# Antibody substitutions against a Methanohalobium TrmB regulator

An aspartate on one helix of the TrmB transcriptional regulator from Methanohalobium lies at the heart of this site, surrounded by hydrogen-bonding groups from an antibody Fv. All structures and binding effects described here are predicted by computation, and none is an experimental result.

Target sequence: MIDFACKEFELDDVLKCALNLTKSELDIMNYFLRDTDRWVTTENIATELKLDLSTVQKAVKKLHSNEVLKRSQNNLDNGGYVYIYRIYSRREIKNLIMDIVYTWVNRVDNELDQWIMGEQDKQYSKSEKAPI

Starting Fv: VH: QVQLQQPGAELVKPGASVKLSCKASGYINNYYALHWVKQRPGHGLEWIGEITIKYGKTNYNEKIQKKATLTADKSSSTAFMQLSSLTSEDSAVYYCARLTRSLRENVWGAGTTVTVSS VL: DILLTQSPAILSVSPGERVSFSCRASQSVDVSLHWYQQRTNGSPRLLIKYADRLASGIPSRFSGSGSGTDFTLSINSVESEDIANYYCQQTYSSVYTFGSGTKLEIK

A model of the two together, with the target as the first chain:
């Protein structure tokens, strides 16, 4: 997040920092961004990216819980089901990221205000302590 | 999570002005806009406008811009809406709401019922 | 301003029936169309955000669909607690607008 303000940034840096993603989680998000109309299973992703299935499942679960991915069910011929996933539109992702950025701005503002108040309280406490 | 507090009712005379308040408490983020929505009895919802408390920046529904003036007091995290030159058409419930861009936060006040009566 | 037209004005259904609410925008709002429920004497409650996303804490019997100008809210099995007015809202433009509303009644 601090690097966000101090350098020219690439989209990958924005996504990784704002969404708190590992490298593999970012790679999986970028997989969805290559074709935003495609519904895929975690097995499809694991096969195509040559990643461990449990790693993909954890990443997809995180992306879905953060509202980056929508989820649906495909019923199987044997009576079971599998989840399929698709990424939300780039406009929706932008709105999500901007809300995260403004949450960060608010936290920084509050921390700096507390730091300023701590200096004022320190100065006030010194003036109340009458020197002998 | 933010909480929005509005007074329950205001009784006012035609031609007067009233200033409605919406106080934010709990998790406060003054970089997000507070929205104001009007609802006349038996009618739907009408968006009045929004104010970003941090900067006092406003955006209005053009149809009602001369009726309402939005202000804010950052130190108390309170938004205000002043309604001027009141008529019976202004008798309504007025809601404030915090609506983030992603709508991860969508919080409404209980509304203030304004009654314009001679 | 973007006009949102809701139809019908009143829906009367029996408990357990599927019901659908229509909202049509005067111009494209992409997916920036949201659905609210308002019970008598209550504040508006967000049901569906961005056309098809279920809001937090909303029962799964609610769903939404659409993009551009035509949008639908559905309840797959109406319950008595669903008696309310339903409004669509667009946030595509800088000037937000609400639809005229549809009242849901239970026979």
């Amino acid at each position: 997040m601090i690097d966000f303000a101090c350098k020219e940034f690439e989209l990958d840096d924005v996504l990784k920092c704002a969404l708190n993603l590992t490298k593999s989680e970012l790679d999986i998000m970028n997989y969805f961004l290559r074709d935003t109309d495609r519904w895929v299973t975690t097995e499809n992703i694991a096969t195509e990216l040559k990643l461990d299935l449990s790693t993909v499942q954890k990443a997809v679960k995180k992306l879905h819980s953060n509202e980056v991915l929508k989820r649906s069910q495909n019923n199987l011929d044997n009576g079971g089901y599998v989840y399929i996933y698709r990424i939300y539109s780039r406009r929706e992702i932008k709105n999500l990221i901007m809300d995260i950025v403004y949450t960060w701005v608010n936290r920084v503002d509050n921390e700096l205000d507390q730091w300023i108040m701590g200096e004022q309280d320190k100065q006030y406490s010194k003036s109340e302590k009458a020197p002998i | 999570q933010v909480q929005l507090q509005q007074p329950g009712a205001e009784l006012v005379k035609p031609g007067a002005s009233v200033k409605l308040s919406c106080k934010a408490s709990g998790y406060i983020n003054n970089y997000y806009a507070l929205h104001w929505v009007k609802q006349r009895p038996g009618h739907g919802l009408e968006w009045i406008g929004e104010i970003t408390i941090k900067y006092g920046k406003t955006n209005y529904n053009e149809k009602i811009q001369k009726k309402a003036t939005l202000t804010a007091d950052k130190s108390s995290s309170t938004a205000f809406m002043q309604l001027s030159s009141l008529t019976s058409e202004d008798s309504a419930v007025y809601y404030c709401a915090r609506l983030t861009r992603s709508l991860r936060e969508n919080v409404w006040g209980a509304g203030t019922t304004v009654t314009v009566s001679s | 301003d973007i006009l949102l037209t809701q139809s019908p004005a009143i829906l009367s259904v029996s408990p357990g029936e599927r019901v659908s609410f229509s909202c049509r925008a005067s111009q494209s709002v992409d997916v920036s169309l949201h659905w609210y429920q308002q019970r008598t004497n209550g504040s508006p409650r967000l049901l569906i955000k961005y056309a098809d996303r279920l809001a937090s804490g909303i029962p799964s019997r609610f769903s939404g669909s659409g993009s551009g100008t035509d949008f639908t809210l559905s309840i797959n099995s109406v319950e008595s607690e669903d008696i309310a007015n339903y409004y669509c809202q667009q946030t595509y433009s800088s000037v937000y607008t609400f639809g005229s509303g549809t009242k849901l009644e239970i026979k």

Numbering is sequential along each chain. The central aspartate, target Asp99, bonds with heavy-chain Tyr32 and residues 100 to 102. Heavy-chain CDR-H1 follows the same helix toward target Asp109, while the light chain faces target Glu67, Lys70, Arg91 and Glu92. Each variant is compared with the working design, the best obtained up to that point.

## Heavy-chain tyrosine 27 to asparagine, tyrosine 32 to tryptophan and arginine 101 to valine

This variant ranks far worse and cannot be placed reliably on the target. In the working design, heavy-chain Tyr27 is peripheral, Tyr32 hydrogen-bonds to target Thr103 and the Asp99 backbone, and Arg101 lies against target Asn95. Tryptophan's bulk or valine's short reach may disturb this cluster.

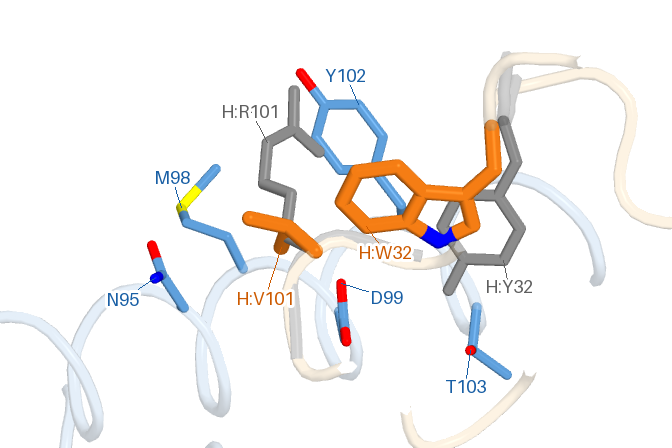
Heavy-chain tyrosine 32 to tryptophan and arginine 101 to valine near target Asn95, Asp99 and Thr103, with old side chains gray, new ones orange and target residues blue. These views use one predicted model apiece and draw its polar contacts as dashes; the text counts only contacts that most of the models share.

## Heavy-chain asparagine 30 to glutamine and serine 102 to asparagine; light-chain tyrosine 50 to phenylalanine

The predicted effect is strongly negative, and the binding geometry is uncertain. Heavy-chain Asn30 only grazes the target, but the other substitutions each remove a bonded hydroxyl: that of heavy-chain Ser102 at target Asp99, and that of light-chain Tyr50 at target Asn95.

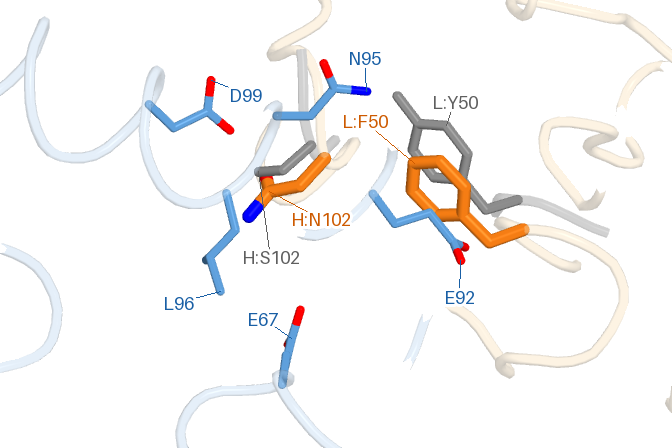
Heavy-chain serine 102 to asparagine and light-chain tyrosine 50 to phenylalanine near target Glu92, Asn95 and Asp99.

## Heavy-chain lysine 54 to histidine, threonine 100 to tyrosine and arginine 104 to methionine

The variant underperforms badly in silico, with no dependable model of the complex. Heavy-chain Lys54 and Arg104 originally form salt bridges with target Asp109 and Glu67, respectively, and heavy-chain Thr100 bonds to target Asp99. Removing two positive charges and placing a ring beside the aspartate plausibly suits this acidic surface poorly.

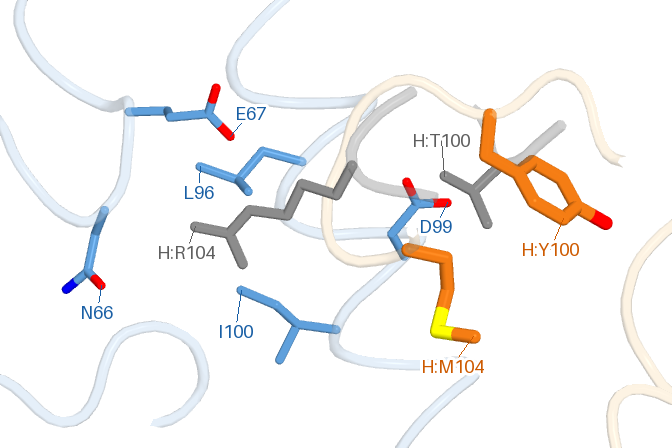
Heavy-chain arginine 104 to methionine and threonine 100 to tyrosine near target Glu67, Leu96 and Asp99, with the variant overlaid on the earlier pose.

## Heavy-chain tyrosine 32 to glutamine and arginine 101 to lysine; light-chain aspartate 30 to glutamate

This combination ranks higher and becomes the working design. Heavy-chain Gln32 gives up the bond to target Thr103, still rests on Tyr102, and bonds to the Asp99 side chain instead of its backbone. An amide donor suits a carboxylate, which may explain the gain. Heavy-chain Lys101 stays against target Asn95, though its backbone bond to Asp99 lapses, and light-chain Glu30 preserves the salt bridge with target Arg91.

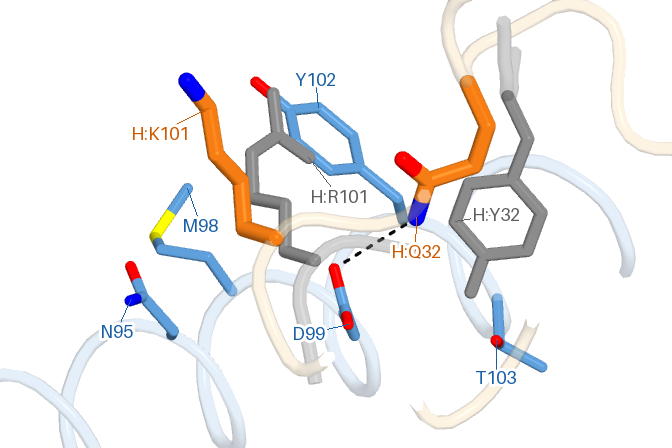
Heavy-chain tyrosine 32 to glutamine and arginine 101 to lysine near target Asn95, Asp99 and Tyr102.

## Heavy-chain asparagine 30 to tyrosine and tyrosine 31 to histidine; light-chain lysine 49 to threonine

The variant ranks lower. Heavy-chain His31 keeps the hydrogen bond to target Asp109, but its smaller ring no longer packs against that residue. Heavy-chain Tyr30 remains marginal, and light-chain Thr49, in the framework, loses the lysine's faint contact with target Glu67. The backbone bond from heavy-chain Ile28 to target Asn106 also disappears.

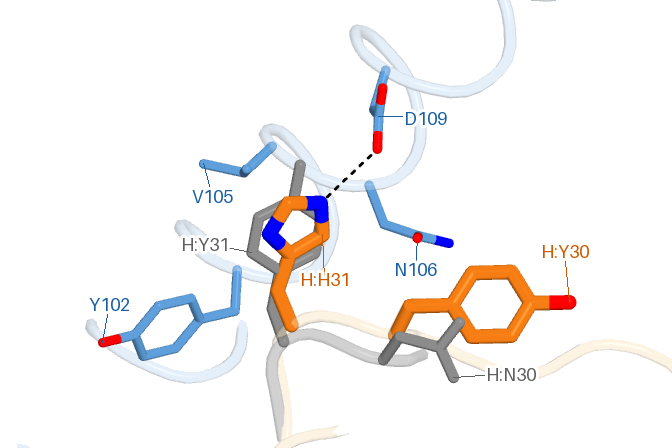
Heavy-chain tyrosine 31 to histidine and asparagine 30 to tyrosine near target Val105, Asn106 and Asp109.

## Heavy-chain isoleucine 28 to leucine; light-chain aspartate 52 to glutamate

The ranking is essentially unchanged, and the working design stands. Heavy-chain Leu28 loses the backbone bond to target Asn106, while light-chain Glu52, in CDR-L2, maintains the salt bridge with target Lys70. Both changes may be neutral, or they may offset each other.

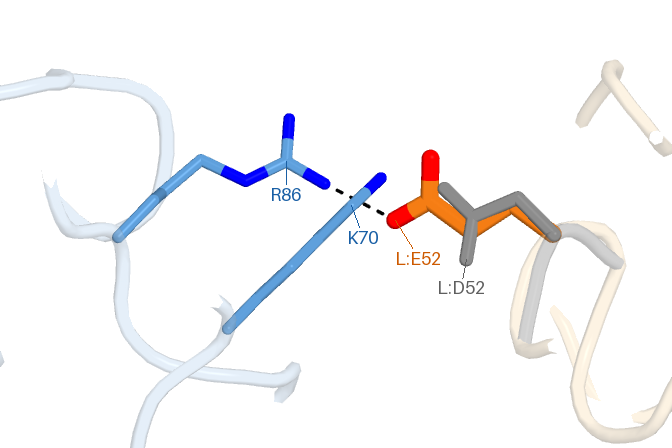
Light-chain aspartate 52 to glutamate near target Lys70 and Arg86.

## Heavy-chain isoleucine 28 to histidine and arginine 104 to lysine; light-chain arginine 53 to glycine

Here the predicted effect is negative. Heavy-chain Lys104 touches target Glu67 but lacks the arginine's salt bridge and its packing on Leu96. Light-chain Gly53 forfeits a salt bridge with target Glu92 and most contact with Tyr88, and heavy-chain His28 only brushes target Asn106. A new bridge from light-chain Asp52 to target Arg86 apparently fails to compensate.

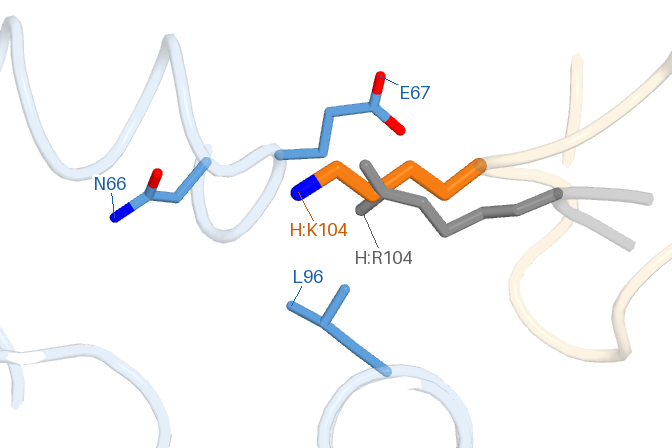
Heavy-chain arginine 104 to lysine near target Asn66, Glu67 and Leu96.

## Light-chain aspartate 52 to glutamate and alanine 55 to glutamine

This pair outperforms the working design in silico and replaces it. The longer light-chain Glu52 now reaches target Arg86 as well as Lys70, while position 55 makes no stable contact before or after. The extra salt bridge may help, but the same glutamate appeared in the earlier neutral variant, so it cannot take sole credit.

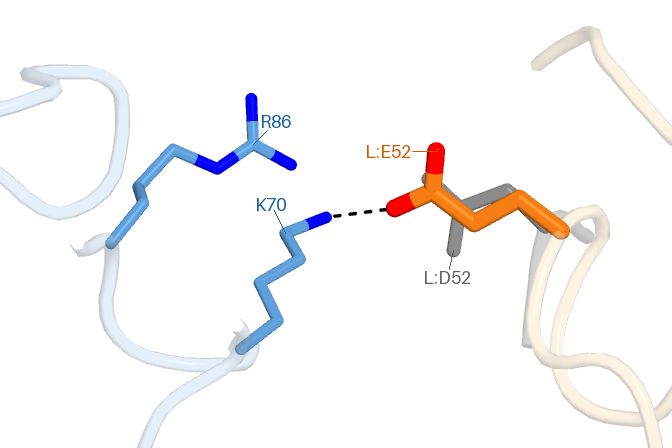
Light-chain aspartate 52 to glutamate beside target Lys70 and Arg86.

## Heavy-chain tyrosine 31 to isoleucine; light-chain glutamate 30 to aspartate and glutamate 52 to glutamine

The variant ranks much lower. Heavy-chain Ile31 packs along the target helix but cannot hydrogen-bond to Asp109, and uncharged light-chain Gln52 loses the bridges to target Lys70 and Arg86. Light-chain Asp30 still pairs with target Arg91, so the polar losses are the likelier causes.

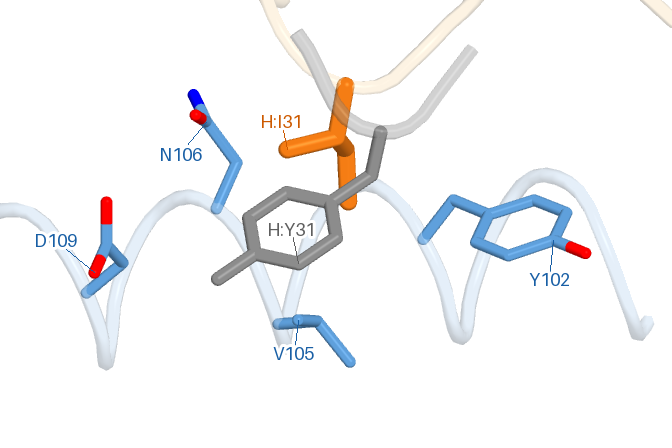
Heavy-chain tyrosine 31 to isoleucine near target Tyr102, Val105, Asn106 and Asp109.

## Heavy-chain tyrosine 31 to tryptophan; light-chain valine 31 to threonine and serine 32 to glutamate

These substitutions together rank better and are carried forward. Heavy-chain Trp31, with a broad ring and an NH donor, retains the packing on target Val105, Asn106 and Asp109 and the bond to Asp109. Light-chain Thr31 turns a packing contact with target Glu92 into a hydrogen bond. Light-chain Glu32, where serine hardly reached, packs against target Arg91 and takes over its salt bridge from light-chain Glu30. New bonds also join heavy-chain Arg104 to the target Asn66 backbone, and the light-chain Tyr92 backbone to target Arg91.

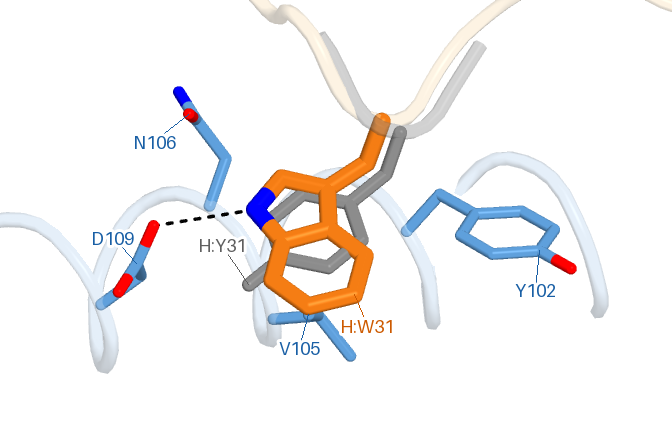
Heavy-chain tyrosine 31 to tryptophan near target Val105, Asn106 and Asp109.

## Heavy-chain tyrosine 27 to threonine and serine 102 to asparagine; light-chain tyrosine 50 to phenylalanine

The variant underperforms in silico. Heavy-chain Asn102 adds packing on target Asn95 and Leu96 but loses serine's side-chain bond to Asp99. Light-chain Phe50 stays on target Glu92 without bonding to Asn95, and heavy-chain Thr27 loses an already marginal contact. Both variants lacking the hydroxyls of heavy-chain Ser102 and light-chain Tyr50 fare poorly, suggesting that at least one matters.

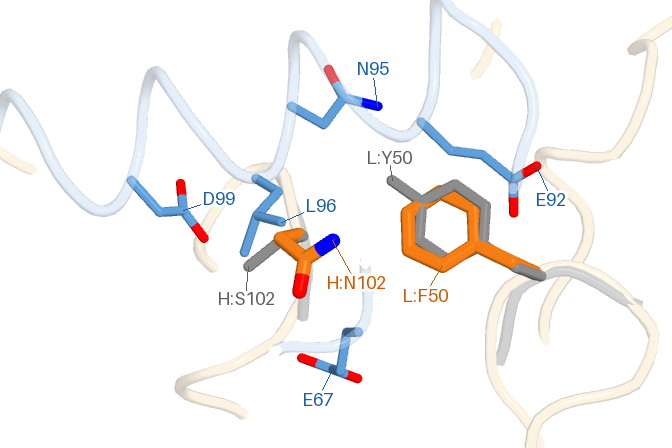
Heavy-chain serine 102 to asparagine and light-chain tyrosine 50 to phenylalanine beside target Asn95, Leu96 and Asp99.

## Light-chain tyrosine 50 to methionine and arginine 53 to phenylalanine

A large negative effect is predicted. Light-chain Met50 packs on target Tyr88 and Glu92 but drops the bond to Asn95. Light-chain Phe53 lies against target His64, Glu67 and Tyr88, whereas arginine bridged both Glu67 and Glu92. Nonpolar contact seems a poor replacement for polar pairing here.

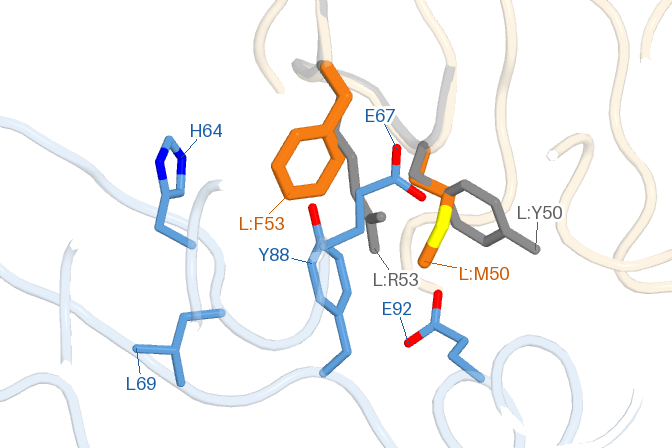
Light-chain arginine 53 to phenylalanine and tyrosine 50 to methionine near target Glu67, Tyr88 and Glu92, with the old binder overlaid on the new pose.

## Heavy-chain serine 102 to glycine; light-chain lysine 49 to glutamate

This variant ranks far lower, and its position on the target is unresolved. Glycine removes the heavy-chain hydroxyl that bonds to target Asp99 and may loosen CDR-H3. Light-chain Lys49 forms a salt bridge with target Glu67 in the working design, so a glutamate would be expected to introduce repulsion.

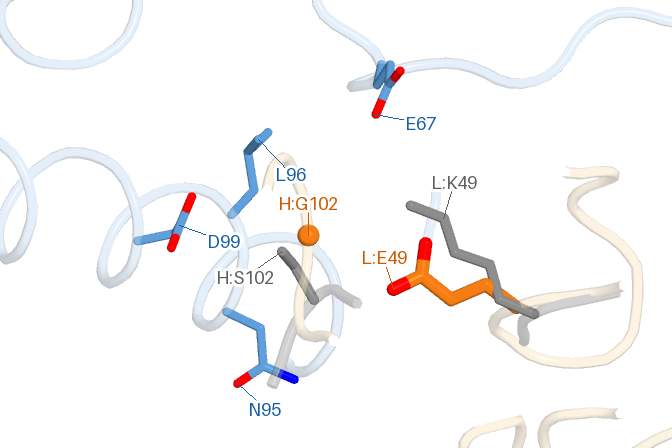
Heavy-chain serine 102 to glycine and light-chain lysine 49 to glutamate near target Glu67 and Asp99.

## Heavy-chain tryptophan 31 to tyrosine; light-chain glutamate 32 to aspartate

The pair ranks much worse. Heavy-chain Tyr31 keeps tryptophan's contacts and adds target Tyr102. The shorter light-chain Asp32 still bridges target Arg91 but no longer packs on it. Backbone bonds from heavy-chain Ile28 to target Asn106 and from light-chain Tyr92 to target Arg91 vanish, although light-chain Glu30 regains its bridge. These modest changes do not readily explain so large a drop.

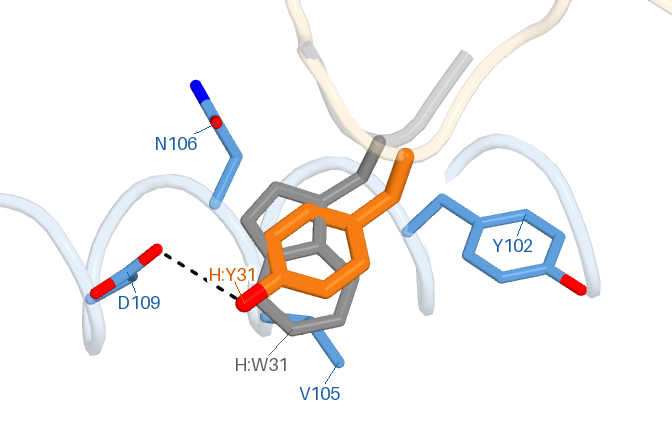
Heavy-chain tryptophan 31 to tyrosine near target Tyr102, Val105, Asn106 and Asp109.

## The final design and what the target favors

The best design carries heavy-chain Trp31, Gln32 and Lys101 with light-chain Glu30, Thr31, Glu32, Glu52 and Gln55. It ranks far higher than the starting Fv, and its interface is predicted with confidence.

Final Fv: VH: QVQLQQPGAELVKPGASVKLSCKASGYINNWQALHWVKQRPGHGLEWIGEITIKYGKTNYNEKIQKKATLTADKSSSTAFMQLSSLTSEDSAVYYCARLTKSLRENVWGAGTTVTVSS VL: DILLTQSPAILSVSPGERVSFSCRASQSVETELHWYQQRTNGSPRLLIKYAERLQSGIPSRFSGSGSGTDFTLSINSVESEDIANYYCQQTYSSVYTFGSGTKLEIK

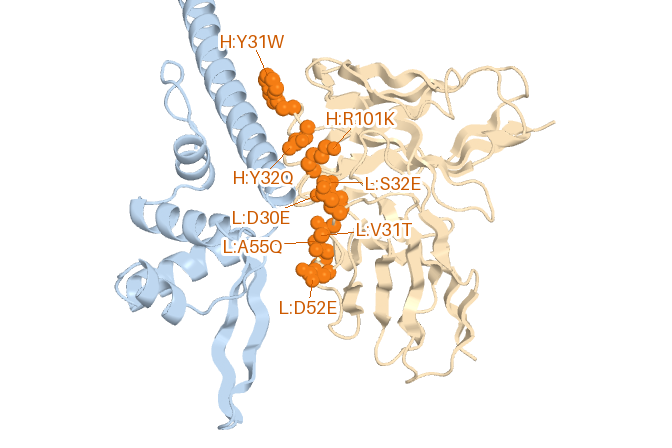
The whole final complex, with the target pale blue, the binder pale orange and side chains that differ from the start as orange spheres.

Substitutions were tested in groups, so individual preferences remain inferences. Around target Asp99, the predictions favor compact hydrogen-bond donors: heavy-chain Gln32, Thr100 and Ser102. Farther along that helix, they favor a large ring that can bond to target Asp109, as heavy-chain Trp31 does, with heavy-chain Lys54 supplying a counter-charge.

Target Glu67 is matched by heavy-chain Arg104 and light-chain Lys49 and Arg53. Target Glu92 pairs with light-chain Arg53 and Thr31, and target Asn95 with the hydroxyl of light-chain Tyr50. Target Arg91 and Lys70 are best met by glutamates at light-chain positions 32 and 52, respectively.

The predictions disfavor removing these charges, trading bonded hydroxyls for nonpolar groups, adding bulk beside target Asp99, and placing an acid opposite target Glu67.